Sequence changes in a minibinder directed at a Bacteroidales phage tail protein

Target, a phage tail protein from a Bacteroidales bacterium: MDGTRVFQYQLTIKYGTKLIKGLKTTGLKIKPNYEEILLKEQEGDPEEELIDYDTEMSIAGDTWERAASEAATHEDFETLREAASSGVSVAFVYGRMSSGEKIVSGNAKLQDWSEDAGSEKKAGSWSGSMKAVKGTVVFGTYSG

Starting minibinder, 65 residues: SMSPKEFLIEMLKLMREDVEEAKEKEPYFVEIIAELKPGVSLEIVGEFSQEEVIAELDKALKELQ

Co-folded model of the target and the binder:
């Protein structure tokens, strides 16, 4: 394998059990959700209680199709396109996929899907957002 | 499992180690945004040189710890 580049930090995502062919960039967004708590004896300033977190992963890449030999390990962007339009929920793992590394996992729905056409000299591109399903998110350590 | 805060601290430390030890100094594209509670947050968004991303990671780790 010639021209191998060592990616100094590899934050990637598994869609179900597979990597994503053509994936180039990922992003992570974590935001808290609060709910106001109104006590019967209180007036004025309500208290807020942390309910949970919204976790979202941005993903973007090229419209490369997997080789047949990659079918067991990589997912095609067309599958993600269909998932985005159907709203199905899928398992995910985000982070660095080596034993002992930190990951976030759960189920997510793919949304905000966008594609740009390619040209003869440049592959097309795609982007989307995987919004984690509340109650399914676990922050932990990759074990295998 | 671990808390989002613990996760971010450990992930950013591992990322910093990888970047610091890198032999090739290529640009890093990073998008990490987290608001854990009032006054405890981070935002690393952009395309950075090696030195810039290390500075961003150090800033974020200081804000979290």
């Amino acid at each position: 394998m010639d021209g191998t580049r060592v990616f100094q930090y590899q934050l990637t995502i598994k869609y179900g059990t597979k990597l994503i062919k053509g994936l180039k960039t990922t992003g992570l967004k974590i935001k808290p959700n609060y709910e106001e708590i109104l006590l019967k004896e209180q007036e004025g300033d309500p208290e807020e209680e942390l309910i949970d977190y919204d976790t979202e992963m941005s993903i973007a890449g090229d419209t490369w199709e997997r080789a047949a030999s990659e079918a067991a390990t990589h997912e095609d962007f067309e599958t993600l396109r269909e998932a985005a339009s159907s709203g199905v929920s899928v398992a995910f793992v985000y982070g660095r996929m080596s034993s002992g590394e930190k990951i976030v996992s759960g189920n997510a729905k793919l949304q905000d899907w966008s594609e740009d056409a390619g040209s003869e000299k440049k592959a097309g591109s795609w982007s989307g957002s995987m919004k984690a399903v509340k109650g399914t998110v676990v922050f932990g350590t990759y074990s295998g | 499992s671990m808390s989002p805060k613990e996760f971010l601290i450990e992930m950013l430390k591992l990322m910093r180690e990888d970047v610091e030890e890198a032999k090739e100094k290529e640009p890093y594209f990073v998008e990490i945004i987290a608001e854990l509670k009032p006054g405890v947050s981070l935002e690393i968004v952009g395309e950075f040189s090696q030195e810039e991303v290390i500075a961003e990671l150090d800033k974020a780790l200081k804000e979290l710890q």

The site had two parts. The binder's first strand paired with the target strand bearing Leu28 and Ile30, while its first helix lay across target Tyr9, Leu28, Arg96, Glu101, Lys102 and Phe139. All structures and binding outcomes described here were computed, and none was measured experimentally. Each design was made from the parent sequence, meaning the best one up to that point.

The first design carried Phe29→Leu/Ile33→Leu in the first strand. Phe29 had rested against target Thr25, while Ile33 had touched target Lys29 and formed backbone hydrogen bonds with target Leu28 and Ile30. Compared with the parent sequence, this binder showed a loss of predicted affinity. Both leucines only grazed the target, and the backbone bonds at position 33 disappeared. Leucine's modest strand propensity may have loosened the pairing.

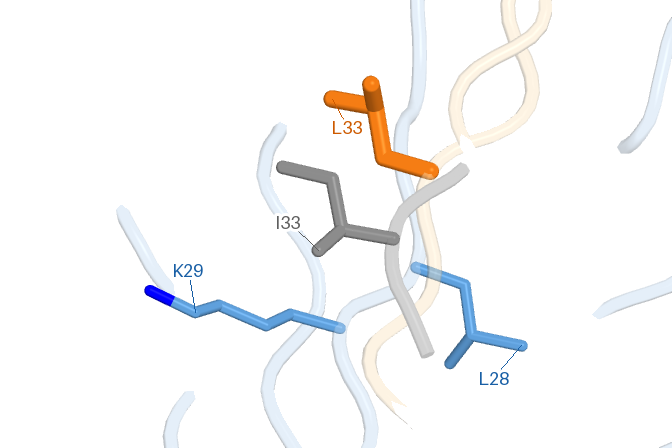
Ile33→Leu beside target Leu28 and Lys29, with the old side chain gray, the new one orange and target residues blue. Each close-up shows one of several predicted models, with close polar atoms joined by dashes; some don't hold up in repeat predictions, and the text doesn't count them.

Met2→Gly/Ala22→Ser altered two loops. Met2 had contacted target Lys102, Phe139 and Gly140, with a backbone bond to Phe139, and Ala22 had touched target Gln8. The prediction was a far worse binder, which could not be placed reliably. Glycine may have removed a hydrophobic anchor, although neither change was tested alone.

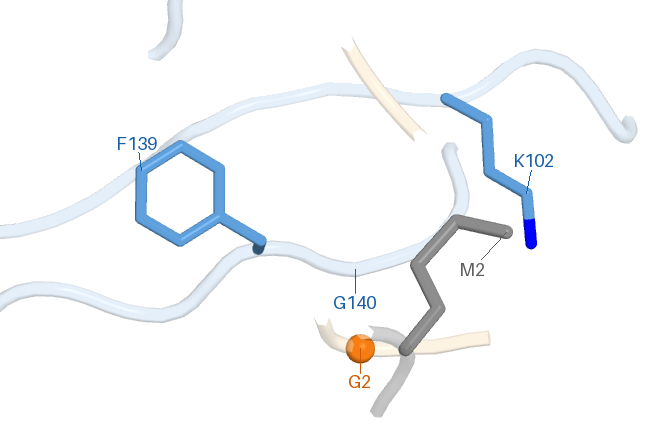
Met2→Gly with target Lys102, Phe139 and Gly140.

Lys5→Arg/Leu14→Asp fell in the first helix, where Lys5 had no persistent contact and Leu14 lay against target Glu101 and Lys102. The pair seemed to diminish modelled affinity. Arg5 remained unengaged, and Asp14 formed a salt bridge with target Lys102 but sat near target Glu101. Repulsion and lost nonpolar packing probably outweighed the new bridge.

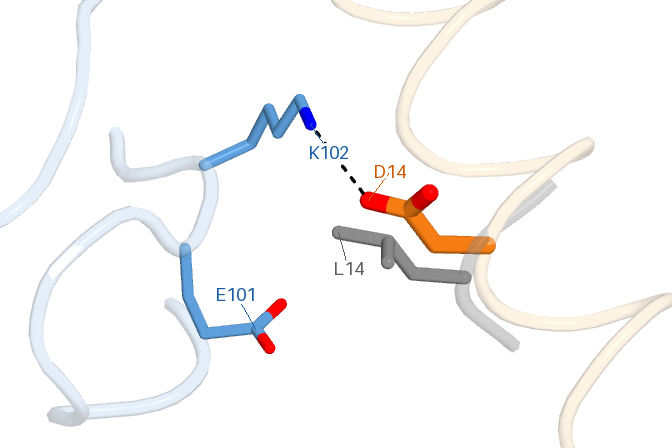
Leu14→Asp with target Glu101 and Lys102.

Met11→Leu replaced a helix residue in light contact with target Leu11, Leu28 and Lys102. With it in place, the binder was predicted to fall far short of the parent sequence. The leucine brushed the same residues and target Tyr9, but binder Phe7 lost contact with target Leu28, as did binder Phe29 with target Thr25. A branched side chain may have fitted less easily than flexible methionine.

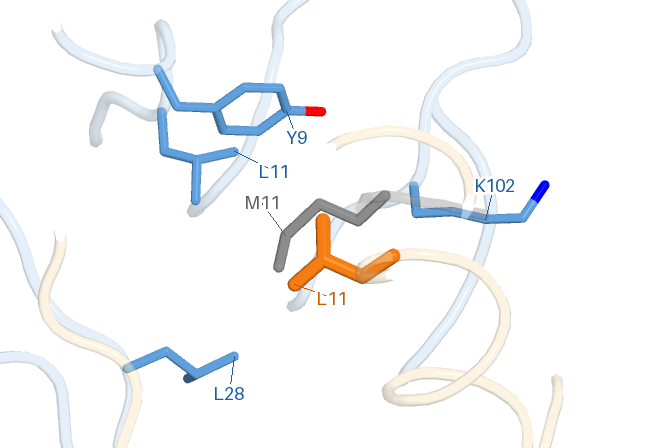
Met11→Leu with target Tyr9, Leu11, Leu28 and Lys102.

Ala22→Ile enlarged the loop residue next to target Gln8. Its computed effect on binding was strongly unfavorable. Ile22 met target Gln10 instead and the binder shifted, bringing its Met11 onto target Leu28 and its Met2 off target Gly140. The loop apparently had little room for extra bulk.

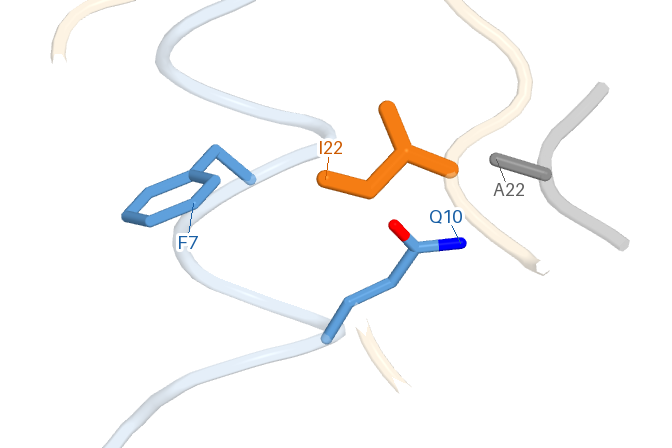
Ala22→Ile with target Phe7 and Gln10, the old binder superposed on the new pose.

Met11→Ile returned to the helix position near target Leu11, Leu28 and Lys102. Relative to the parent sequence, the design showed a large loss of predicted affinity. No dependable binding mode emerged. Together with the leucine result, this suggested a need for a long, unbranched side chain.

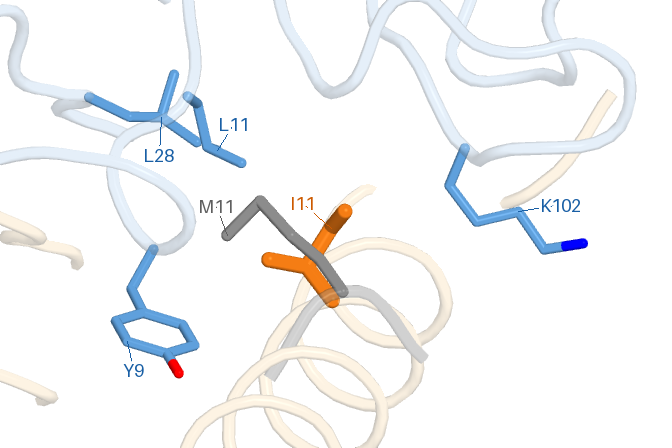
Met11→Ile with target Tyr9, Leu11, Leu28 and Lys102.

Ile33→Met/Ala34→Lys changed the strand residue paired with target Leu28 and Ile30, and a neighbor that only skimmed that same Ile30. The result was a much poorer predicted binder, of uncertain placement. Loss of β-branching or the added charge could have disturbed the pairing.

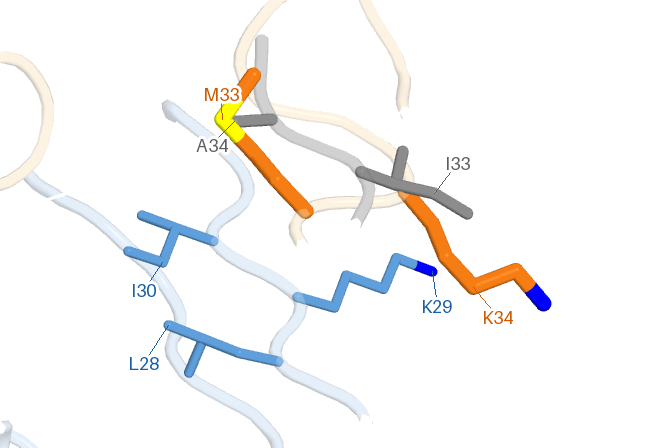
Ile33→Met/Ala34→Lys with target Leu28, Lys29 and Ile30.

Phe7→Ile/Asp18→Glu altered the helix. Binder Phe7 had nestled among target Leu28, Lys102, Ile103 and Phe139, while Asp18 had touched target Tyr9 and formed a salt bridge with target Arg96. The changes appeared to reduce computed affinity sharply, and the complex could not be modelled with confidence. Isoleucine may have underfilled the pocket, or the longer acid may have misplaced its charge.

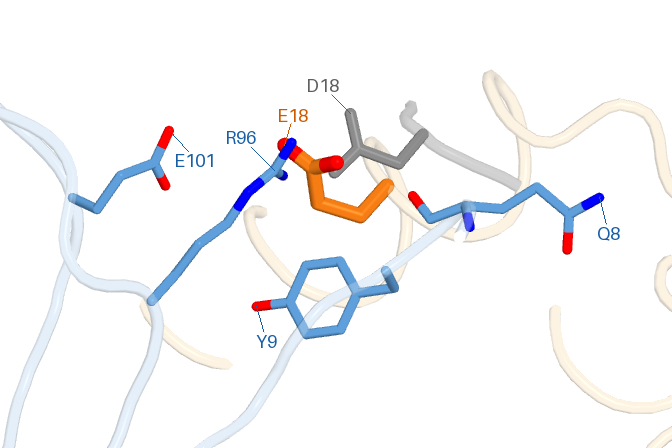
Asp18→Glu with target Gln8, Tyr9, Arg96 and Glu101, the variant superposed on the earlier pose.

Phe7→Trp/Glu17→Arg changed the same pocket residue and a helix glutamate that had no stable target contact. With both in place, the binder was predicted to outbind the parent sequence. Trp7 kept the phenylalanine's contacts, added target Val104 and Gly140, and hydrogen-bonded to the target backbone at Ile103 and Gly140. Arg17 formed a salt bridge with target Glu101. A fuller pocket and complementary charge could both have helped, but their shares were not separated. This design became the parent sequence.

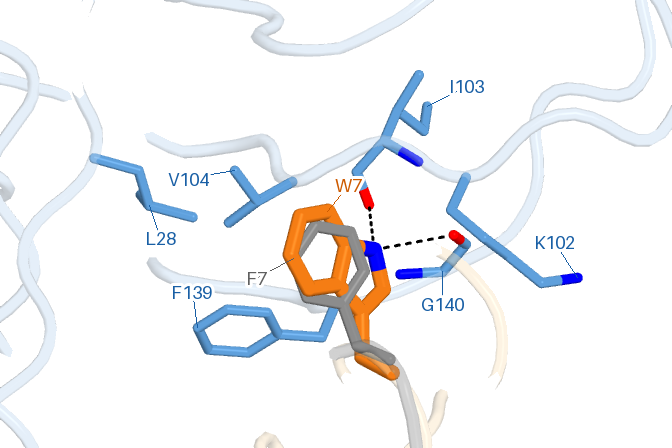
Phe7→Trp with target Leu28, Lys102, Ile103, Val104, Phe139 and Gly140.

Phe29→Trp/Glu35→Tyr lay in the first strand. In the new parent sequence, Phe29 touched target Arg5 and Thr25, while Glu35 touched target Lys31 and paired with target Ile30. The predicted effect was highly unfavorable. Tyr35 preserved the glutamate's contacts, but Trp29 made no lasting ones, and binder Leu8 left target Ile30. The indole may have been too large for position 29.

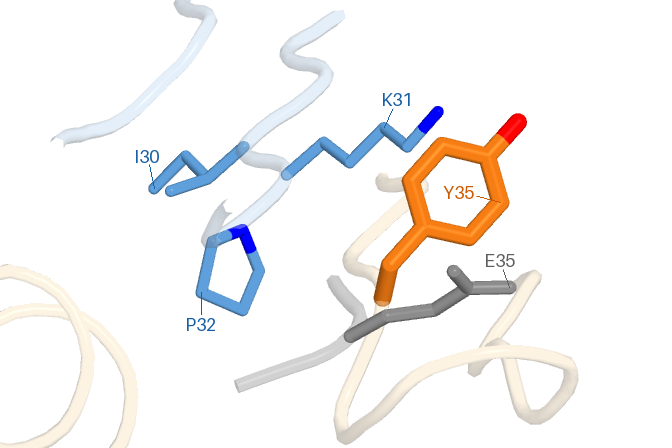
Glu35→Tyr with target Ile30, Lys31 and Pro32.

Glu24→His/Tyr28→Asp replaced a loop residue then lacking consistent contacts and a strand tyrosine lying against target Val6. Against the parent sequence, this binder showed a steep drop in modelled affinity. Both new residues made only glancing contacts around target Val6 and Phe7, although binder Val19 reached the latter. Loss of the tyrosine's aromatic surface was one plausible cause.

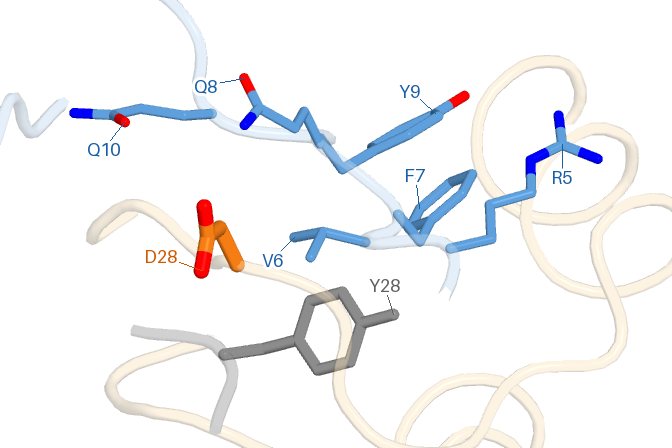
Tyr28→Asp with target residues Arg5 through Gln10.

Glu24→Asp shortened that unengaged loop residue while keeping its charge. It gave a far weaker binder in the prediction. Asp24 likewise held no stable contact, and binder Leu8 lost its packing against target Ile30. The contacts did not explain so large an effect.

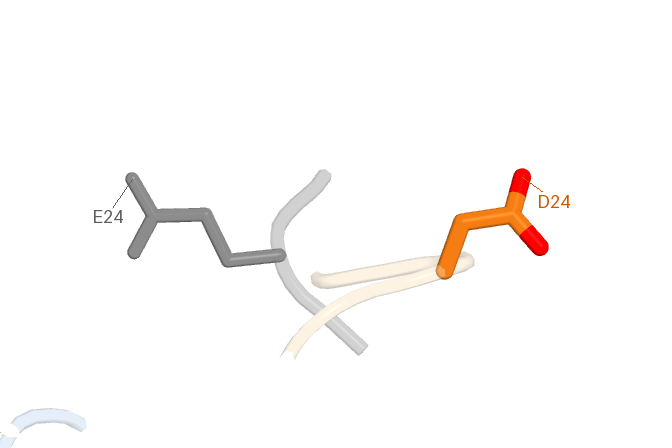
Glu24→Asp, the old binder superposed on the new pose, with no target residue near enough to draw.

Ile33→Val trimmed the strand residue that touched target Lys29 and paired with target Leu28 and Ile30. The change seemed to enhance predicted affinity. Val33 gave up the Lys29 contact but kept the backbone bonds. Elsewhere, binder Pro27 gained packing against target Phe7 and a backbone bond with target Gln8, which binder Tyr28 also now touched. A smaller residue that was still β-branched may have let the strand settle more favorably. The change was carried forward.

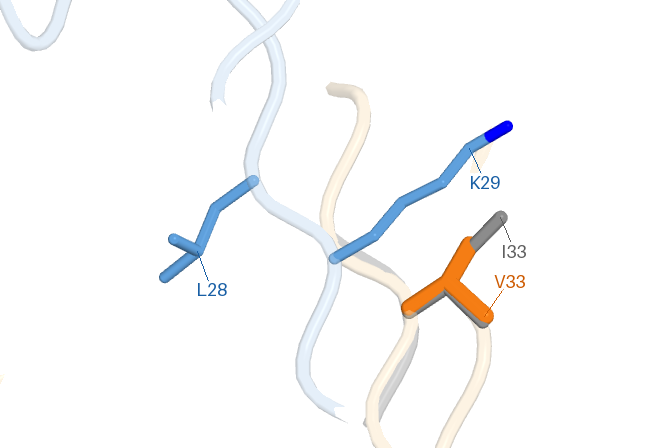
Ile33→Val with target Leu28 and Lys29.

Glu31→Met replaced a strand residue that lay over target Gly27, paired with target Leu28 and hydrogen-bonded to target Ser58. With methionine there, the binder was expected to underperform the parent sequence by a wide margin. Packing and pairing persisted at position 31, but the Ser58 bond was lost, along with the binder's Pro27 contacts and a salt bridge from its Glu47 to target Arg5. The carboxylate probably helped position the strand.

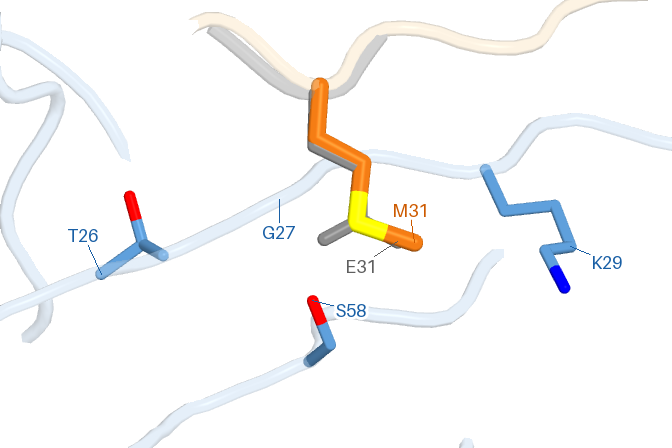
Glu31→Met with target Thr26, Gly27, Lys29 and Ser58.

Glu47→Phe changed the second-strand residue that bridged to target Arg5 and leaned on target Phe7. Its modelled effect on binding was very unfavorable. Phe47 contacted target Met1 instead, and binder Pro27 lost its bond to target Gln8. The new hydrophobic contact apparently could not replace the charge pair.

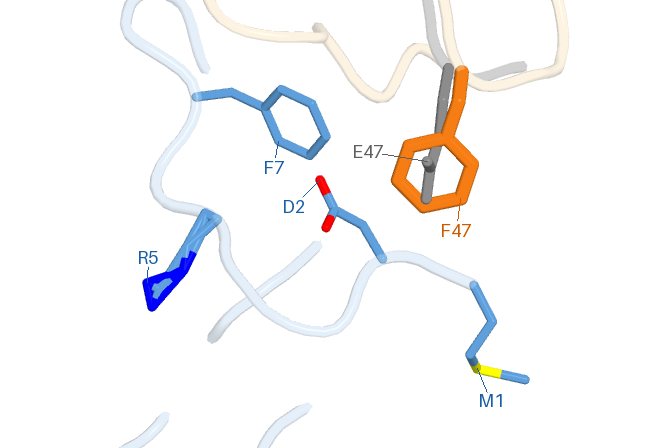
Glu47→Phe with target Met1, Asp2, Arg5 and Phe7.

Leu14→Lys put a positive charge where leucine had lain against target Glu101 and Lys102. Compared with the parent sequence, the binder showed a large loss of predicted affinity. Lys14 formed a salt bridge with target Glu101 but approached target Arg96. Binder Arg17 lost its own bridge, and binder Pro27 its backbone bond. With target charges of both signs nearby, position 14 seemed better suited to a neutral side chain.

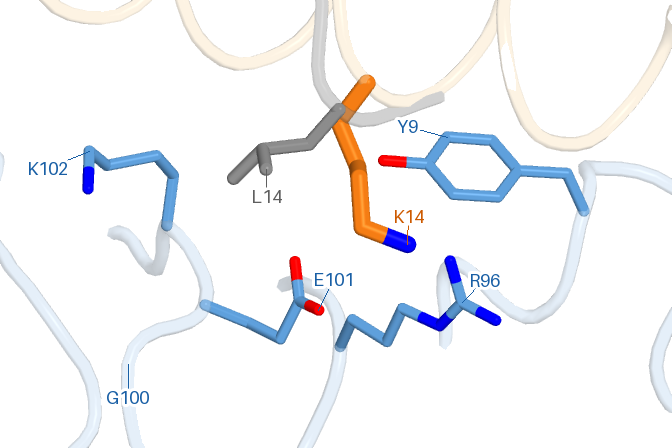
Leu14→Lys with target Tyr9, Arg96, Gly100, Glu101 and Lys102.

The best design overall carried Phe7→Trp/Glu17→Arg/Ile33→Val. It had a confidently modelled interface and was predicted to bind far better than the starting minibinder.

Final sequence: SMSPKEWLIEMLKLMRRDVEEAKEKEPYFVEIVAELKPGVSLEIVGEFSQEEVIAELDKALKELQ

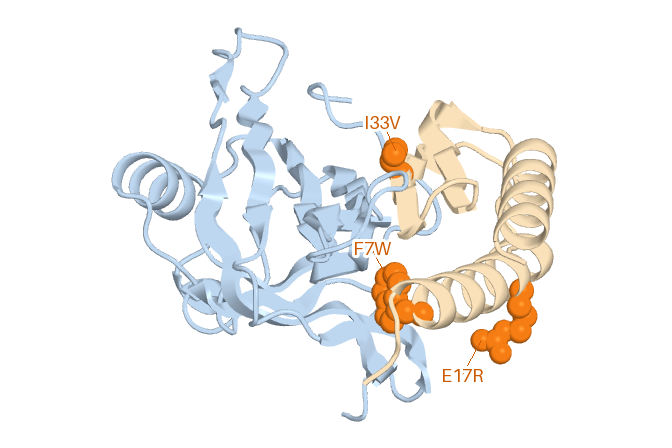
The final complex, with the target pale blue, the binder pale orange and side chains differing from the start as orange spheres.

On the binder's helix, the predictions favored a large aromatic at position 7, in the pocket by target Ile103 and Phe139, together with arginine at 17 facing target Glu101. They also favored flexible methionine at 11 and nonpolar leucine at 14. On the strands, they favored a small β-branched residue at 33 that preserved backbone pairing, and glutamates at 31 and 47 for target Ser58 and Arg5, respectively. Binder Met2, Asp18, Tyr28 and Phe29 appeared worth keeping, although each was changed only alongside another residue. The predictions argued against charge at binder position 14, branching at 11, bulk at 22, a shorter acid at 24, and hydrophobic replacements at 31 or 47.